# Nanobody changes against a Gemmatimonadota eL8/eL30/eS12/Gadd45 domain protein

The target was a ribosomal protein eL8/eL30/eS12/Gadd45 domain-containing protein from Gemmatimonadota, possibly a single domain of it.

Target sequence: MGQRSDPPRTASRLLRGLGLARRAGQLRVGVDAVQRAIRRSEAAAVVIASDAPPQVQRKLERLLSSHSLPHTVVLDGDRLGRAVGRERVVALAVTEESLGHRVLELARALEG

Starting nanobody (the binder), numbered sequentially rather than by an antibody scheme: QVQLVESGGGSVQAGGSLRLSCAASGTIRNIWTMGWFRQAPGKEREGVAALGLGNNRTYYADSVKGRFTVSLDNAKNTVYLQMNSLKPEDTALYYCAAAHSVSLRGWNPEYIAYWGQGTQVTVSA

Structure prediction before any mutation:
Amino acid sequence: MGQRSDPPRTASRLLRGLGLARRAGQLRVGVDAVQRAIRRSEAAAVVIASDAPPQVQRKLERLLSSHSLPHTVVLDGDRLGRAVGRERVVALAVTEESLGHRVLELARALEG
Amino acid sequence: QVQLVESGGGSVQAGGSLRLSCAASGTIRNIWTMGWFRQAPGKEREGVAALGLGNNRTYYADSVKGRFTVSLDNAKNTVYLQMNSLKPEDTALYYCAAAHSVSLRGWNPEYIAYWGQGTQVTVSA
Repeated sequence: MGQRSDPPRTASRLLRGLGLARRAGQLRVGVDAVQRAIRRSEAAAVVIASDAPPQVQRKLERLLSSHSLPHTVVLDGDRLGRAVGRERVVALAVTEESLGHRVLELARALEG
Repeated sequence: QVQLVESGGGSVQAGGSLRLSCAASGTIRNIWTMGWFRQAPGKEREGVAALGLGNNRTYYADSVKGRFTVSLDNAKNTVYLQMNSLKPEDTALYYCAAAHSVSLRGWNPEYIAYWGQGTQVTVSA
């Protein structure tokens, strides 16, 4: 049987991709900034921490659905925060389509 | 805009089988999960089965595990629900559904982006 993806390496690649997005100016950080990015049609993909408060997750997911935007729910706010130079972040928007797609692919591999 | 077209519903006796199909068309690049819901008269719409597009992850409601199988034909953008060992309790209007989330947690009507029109499945005792 083939081995599943290596979760620690996959998580590291995902977090590195988010760090690269931030350095390239292609990341919006935090719930309010993500909501603004969605409403302004700047977001290509959204990452939500698995430990985000449920009401925050539901609000974001409804907004994402109404704008036909893909998202993933992975990792936790402490890990996402560290990847982007903060202590804790529960939501991130990637604004460049190719990078957003790569982030979603890595998140999918992490779950599978 | 995404369109979902179901087919394959019908009437069958208990113990029988049916296979539902759902063809997706339109701007599907942001669809990451597809699957099935059902709604019996007087009940809330409930998730039945779903799969993540491009991986092997699936979700099944406890009431259908071992009897129903969801699968994908990527070339045709078509999702199937194979329903075996059908019971009268499976009688319902079955809806194809598609979502933008990569995650299968909470295969939940609230977060579905697109719905099909539904196809009736009736299982006689």

All structures, and all gains or losses in binding, were computed rather than measured.

## Round 1: W32→F and S101→T

Note on W32→F with S101→T: predicted binding fell sharply relative to the starting design, which remained the current lead. Binder W32 in CDR1 had rested against target helix residues H101, L104, E105 and R108, while S101 in CDR3 hydrogen-bonded to target H71. The variant could not be placed reliably, leaving the cause unresolved.

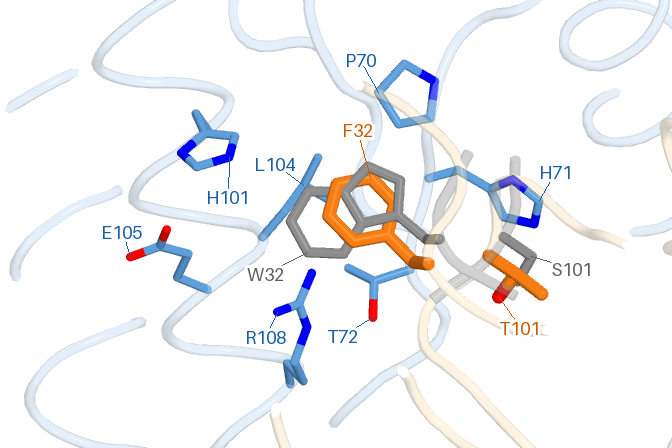
W32→F and S101→T near target H71, H101, L104 and R108, with old side chains gray, new ones orange and target residues blue. Throughout, dashed lines are the polar contacts of just the one model drawn; some don't hold up in repeat predictions, and the text doesn't count them.

## Round 2: W32→Y and V102→T

The binder was changed by W32→Y and V102→T, and a large impairment was predicted. Binder V102 in CDR3 had paired its backbone with target strand residue H71 and packed against target T72, L104 and R108. Both changes added hydroxyls near the same helix, but no dependable complex emerged to implicate either.

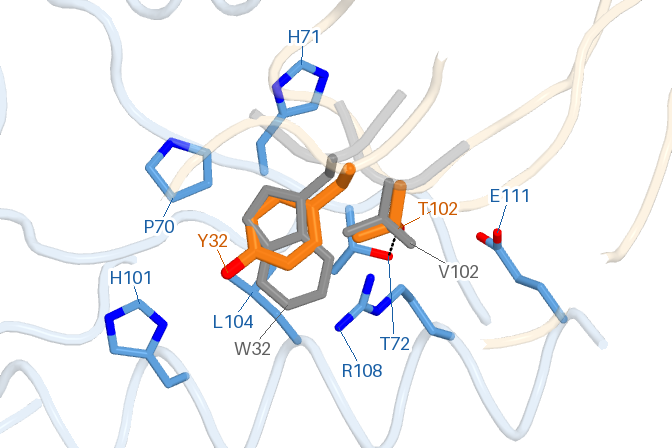
W32→Y and V102→T beside target H71, T72, L104 and R108.

## Round 3: H100→K and R105→Y

With H100→K and R105→Y engineered into CDR3, the target was expected to find the binder a much looser partner. Binder H100 had lain against target loop residues S68 and L69 and bonded backbone to backbone with H71, whereas binder R105 only grazed the target. A flexible, charged lysine may suit that loop poorly, though the variant's placement was too uncertain to tell.

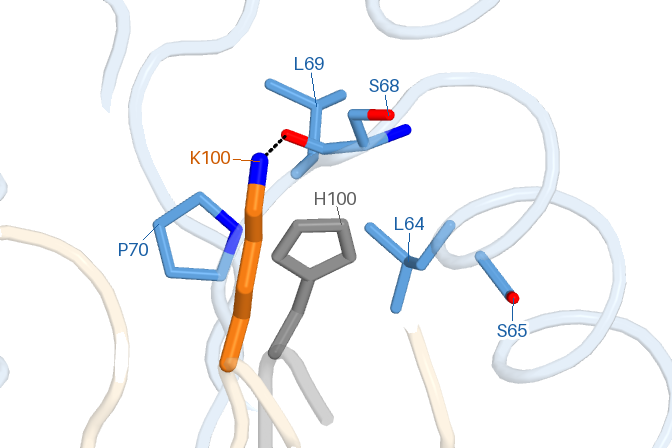
H100→K beside target S68, L69 and P70.

## Round 4: N108→Y and Y111→M

According to the structural model, N108→Y with Y111→M increased binding, and this design became the current lead. Binder N108 in CDR3 had made no lasting contact, but tyrosine packed against target helix residues R58 and E61 and hydrogen-bonded to both and to Q57. Its long, polar-tipped ring plausibly bridged a gap that asparagine could not. Binder M111 largely gave up the old tyrosine's packing on target E61, perhaps making room, so the changes may have cooperated.

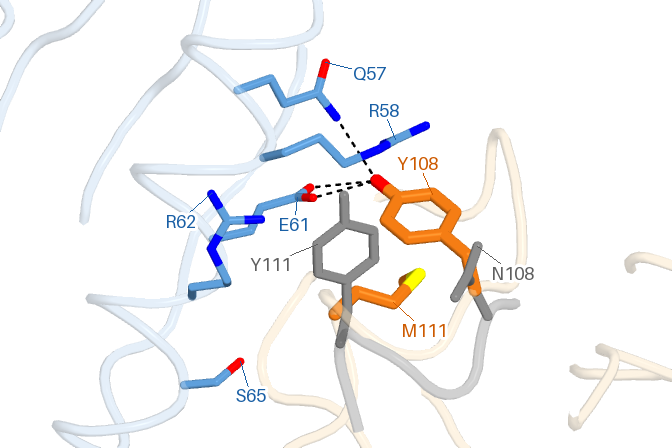
N108→Y and Y111→M beside target Q57, R58, E61 and S65.

## Round 5: H100→L and Y108→S

For H100→L with Y108→S, the predicted binding verdict was unfavorable. Binder L100 kept the backbone bond to target H71 but lost the lead's packing against P70. Serine at binder position 108 retained none of the contacts with target Q57, R58 and E61, probably because it was too short.

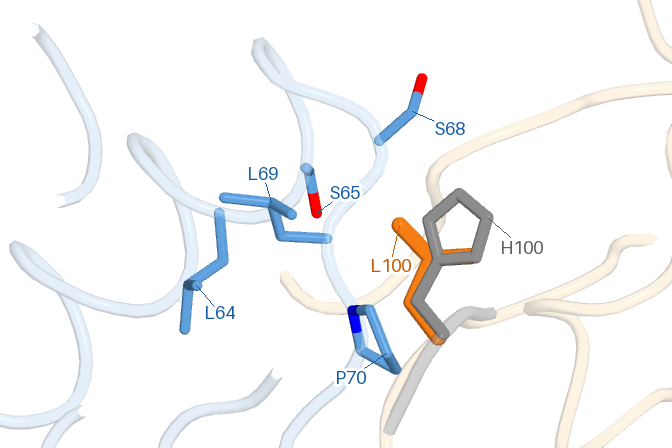
H100→L beside target S68, L69 and P70.

## Round 6: G54→Y and H100→Q

Note on G54→Y with H100→Q: predicted binding went down. Binder Y54 in CDR2 engaged target R108, and binder Q100 added hydrogen bonds to the backbone of target S68 and L69. However, binder L53 and N55 lost their hold on target R108, and binder W32 left target H101. The new ring may have displaced existing contacts.

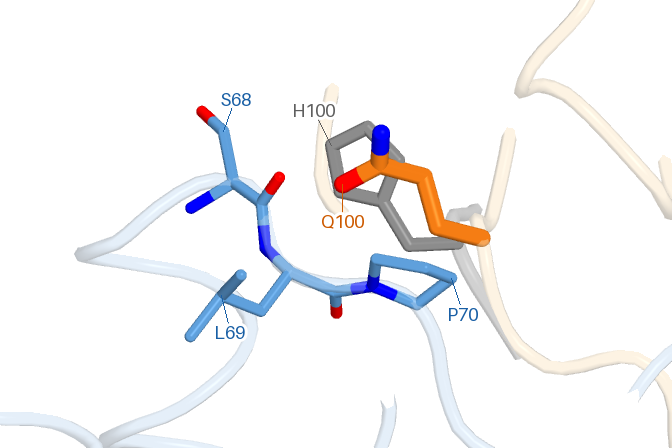
H100→Q beside target S68, L69 and P70.

## Round 7: R57→K and M111→Y

The changes R57→K and M111→Y brought a severe predicted impairment. Binder R57 in CDR2 had formed a salt bridge with target E111, which lysine scarcely reached despite its matching charge. The restored binder Y111 packed against target E61, while binder Y108 lost its contacts with E61 and Q57, suggesting that the tyrosines competed for one site.

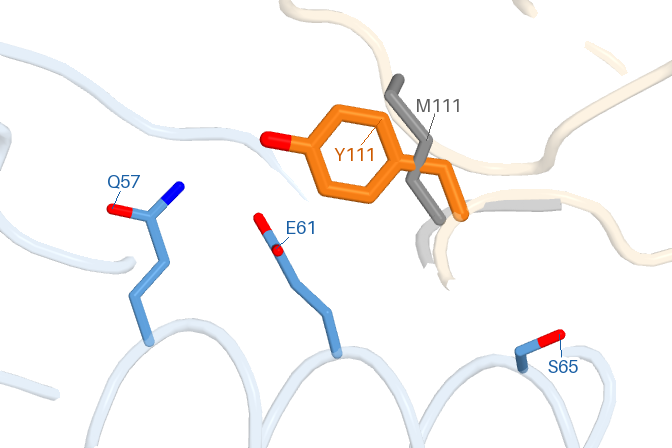
M111→Y beside target Q57, E61 and S65.

## Round 8: N56→G and Y108→N

Carrying N56→G and Y108→N, the binder was expected to be a far weaker partner. Binder N56 in CDR2 had only brushed target G112, whereas binder Y108 had gripped target Q57, R58 and E61. No trustworthy arrangement was found. Losing the tyrosine was a plausible cause, although glycine could also have loosened CDR2.

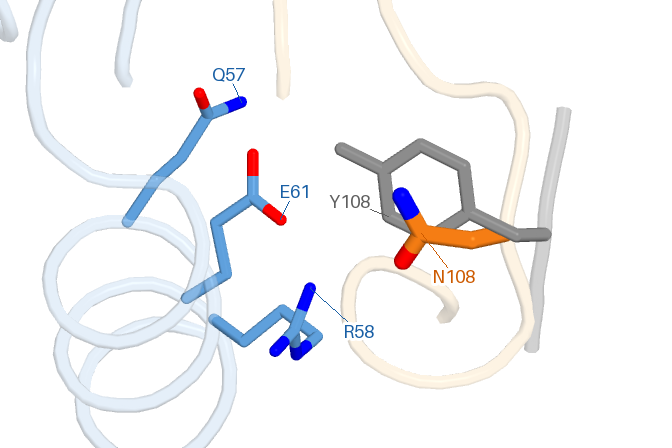
Y108→N beside target Q57, R58 and E61.

## Round 9: S101→T and I112→Y

In the structural model, S101→T with I112→Y decreased binding. Binder T101 still contacted target H71, now hydrogen-bonding to its backbone, and binder Y112 stayed as marginal to target S65 as isoleucine had been. Elsewhere, the bond from binder S103 to target T72 and the salt bridge from binder R57 to target E111 disappeared. Threonine's extra methyl may have shifted CDR3 along the strand.

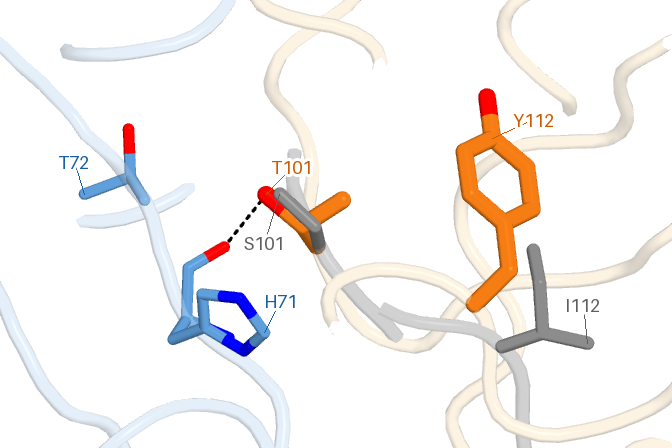
S101→T and I112→Y, with target H71 and T72.

## Round 10: R57→G and S103→V

The computed verdict on R57→G with S103→V was strongly unfavorable. Binder S103 in CDR3 had hydrogen-bonded to target T72, E111 and the V73 backbone. Valine lacks its hydroxyl, and glycine could not replace the salt bridge from binder R57 to target E111. The complex was not modelled reliably, and either loss could have mattered.

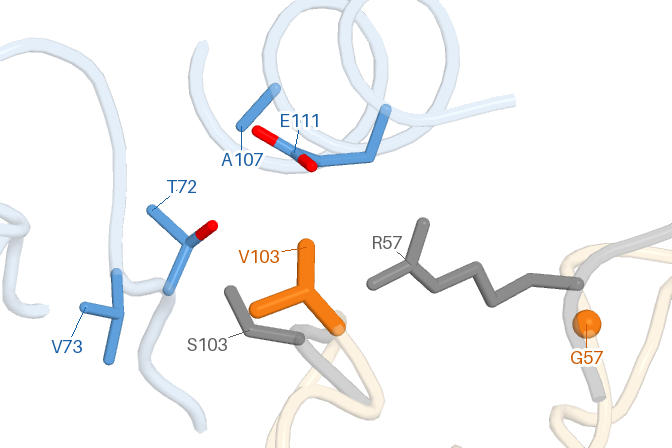
S103→V and R57→G, with target T72, V73 and E111.

## Round 11: V102→L and S103→T

Note on V102→L with S103→T: predicted binding dropped steeply. Binder L102 kept the backbone pairing with target H71 but no longer packed against T72 or A107, and binder T103 lost serine's bond to target E111. Binder L53 and N55 also released target R108. The added bulk may have exceeded the space between the target's strand and helix.

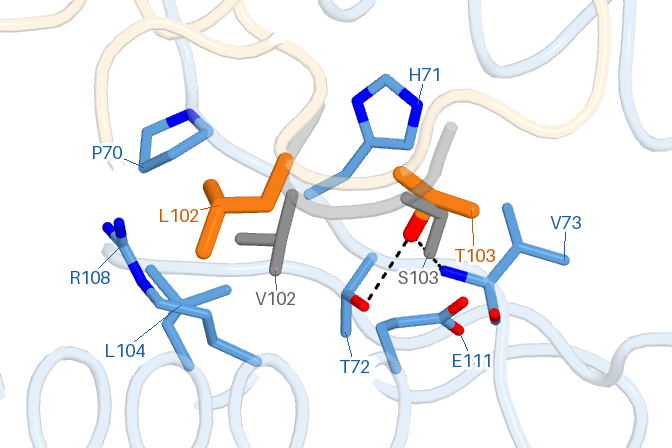
V102→L and S103→T beside target H71, T72, V73 and E111.

## Round 12: R57→N and V102→N

The binder received R57→N and V102→N, and a large impairment was computed. Binder N57 lost the salt bridge to target E111. Binder N102 gained hydrogen bonds to target T72 and the L104 backbone but gave up packing against target L104, A107 and R108. Polar bonds apparently did not repay the combined loss of charge pairing and nonpolar contact.

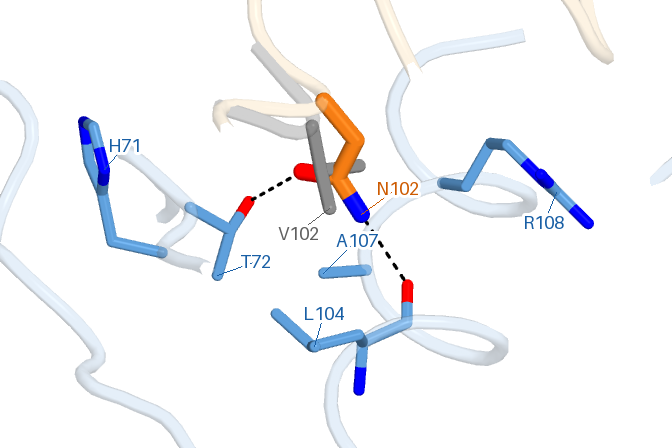
V102→N beside target T72, L104, A107 and R108.

## Round 13: L53→H and Y114→K

With L53→H and Y114→K introduced, the target was expected to hold the binder more loosely. Binder H53 in CDR2 preserved the hydrogen bond to target R108, which came from the binder backbone. Lysine at position 114 in CDR3 lost tyrosine's hydrogen bond to target S68, making it the likelier contributor.

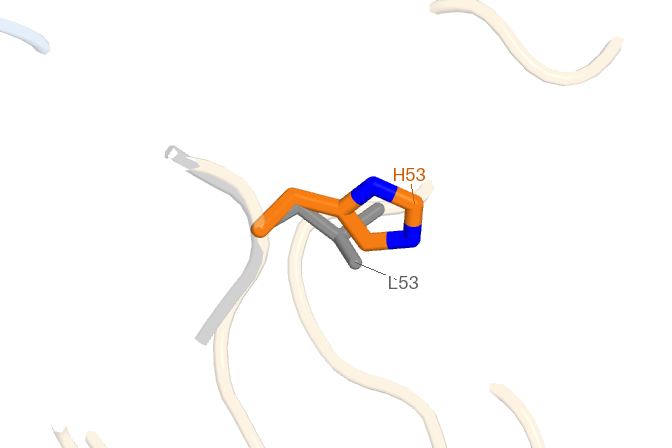
L53→H, with no target residue near enough to be drawn.

## Round 14: N55→D and Y108→N

According to the model, N55→D with Y108→N reduced binding. Binder D55 in CDR2 added a salt bridge to target R108. Binder N108, however, kept only a faint contact with target E61, and binder S103 lost its hydrogen bonds to target T72 and V73. These losses may have masked a useful charge pair.

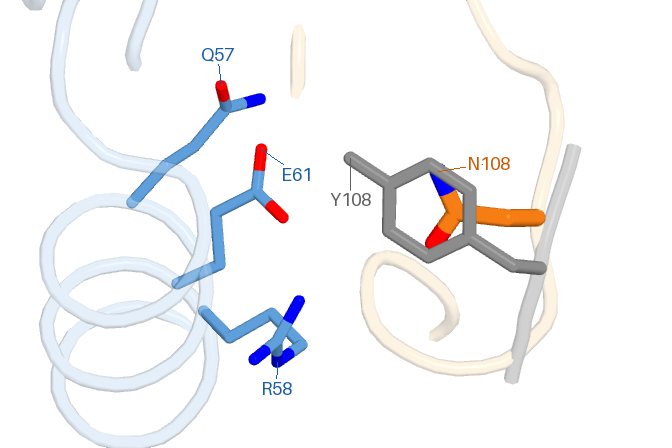
Y108→N beside target Q57, R58 and E61.

## Round 15: W32→F and V102→T

For W32→F with V102→T, the predicted verdict was favorable, and the design became the current lead. Binder T102 kept the backbone pairing with target H71 and the packing against target L104 and R108, and added a hydrogen bond to T72. Threonine plausibly fitted by combining valine's shape with a hydroxyl. Binder F32 packed only against target R108, so its contacts did not explain the gain. Each change had appeared in an earlier losing pair, indicating that context mattered.

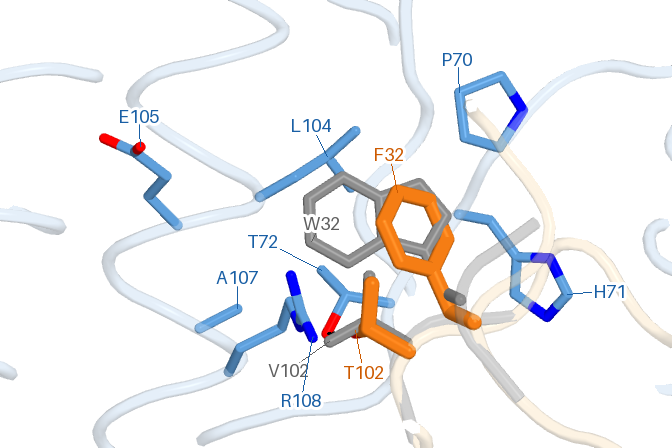
V102→T and W32→F beside target H71, T72, L104 and R108.

## Round 16: F32→H and H100→D

Note on F32→H with H100→D: predicted binding decreased greatly. Binder F32 had contacted target R108, and binder H100 had covered target S68, L69 and P70. Both replacements were more polar, and aspartate would bring a charge to an uncharged loop. With no reliable complex, this explanation remained tentative.

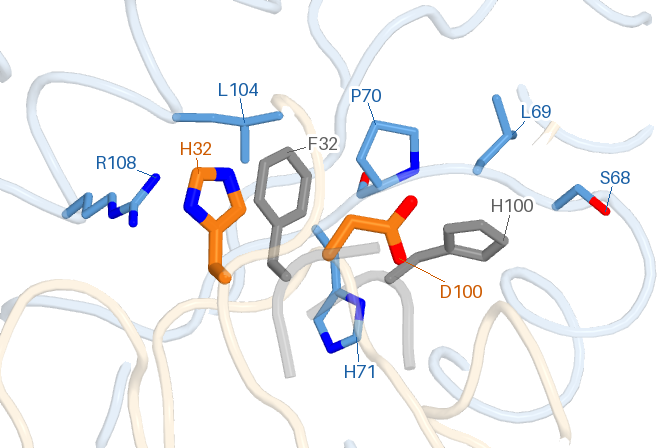
H100→D and F32→H, with target S68, L69, P70 and R108.

## Round 17: S103→R and Y108→F

Changing the binder by S103→R and Y108→F led to a major predicted impairment. Arginine was probably too large for serine's place against target T72 and V73, and phenylalanine lacked the hydroxyl available to binder Y108 for bonding with target Q57 and E61. The binder's position was uncertain, and the effects could not be separated.

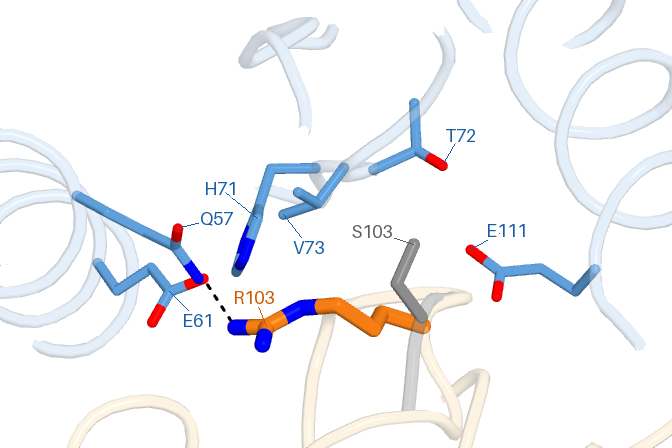
S103→R beside target T72, V73 and E111.

## Round 18: Y108→D and M111→E

With Y108→D and M111→E built in, the binder was expected to be a much looser partner. The changes removed the ring lying against target R58 and E61 and altered binder M111, whose backbone bonded to target S65. Both introduced negative charge near target E61, so repulsion was possible, but no credible complex was available to confirm it.

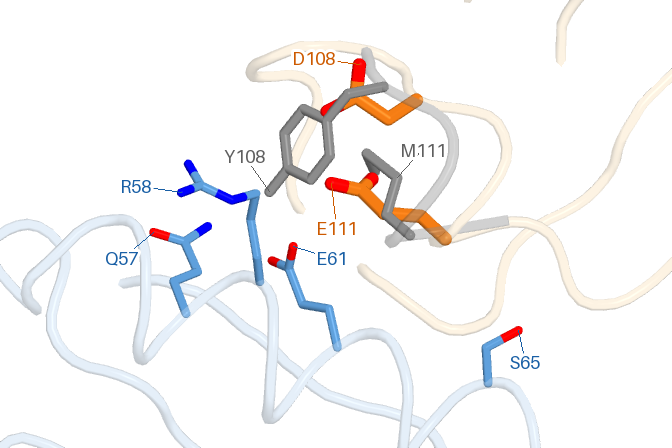
Y108→D and M111→E beside target Q57, R58, E61 and S65.

## Round 19: F32→W and N55→D

According to the structural model, F32→W with N55→D increased binding, and the design became the current lead. The larger ring of binder W32 regained target H101, L104 and E105 while keeping R108. Binder D55 turned a glancing contact with target R108 into a salt bridge, this time with binder Y108 in place. Broader packing and complementary charge may both have contributed.

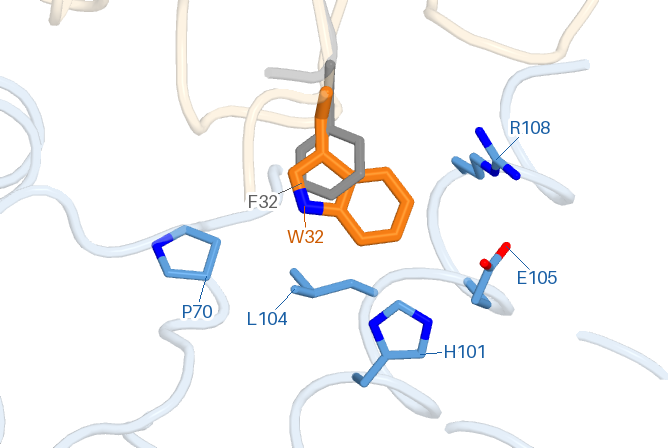
F32→W beside target H101, L104, E105 and R108.

## Final design

The round 19 design was the best overall, with a confidently modelled interface and far better predicted binding than the start. It carried N55→D, V102→T, N108→Y and Y111→M.

Final sequence: QVQLVESGGGSVQAGGSLRLSCAASGTIRNIWTMGWFRQAPGKEREGVAALGLGDNRTYYADSVKGRFTVSLDNAKNTVYLQMNSLKPEDTALYYCAAAHSTSLRGWYPEMIAYWGQGTQVTVSA

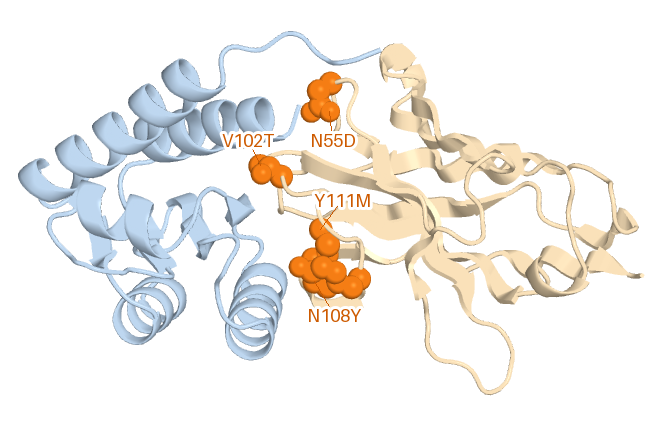
The final complex, with the target pale blue, the binder pale orange and side chains differing from the start as orange spheres.

## What the predictions favor

The predictions favor a CDR3 that pairs its backbone with target H71. Along this stretch, the binder did best with histidine at 100 against target S68–P70, serines at 101 and 103, and a compact, branched residue at 102, where threonine could also bond to target T72.

On the target helix bearing Q57, R58 and E61, they favor tyrosine at binder position 108, with methionine at 111 rather than a competing ring. On the helix spanning target H101 to E111, they favor a large aromatic at binder position 32, aspartate at 55 opposite target R108, and arginine at 57 opposite target E111. Binder Y114 supplied a further hydrogen bond to target S68.

The predictions argue against extra bulk at binder positions 101–103, acidic residues near target E61, and replacing binder R57, H100 or Y108. Because every round combined two changes, these single-position preferences remain inferences.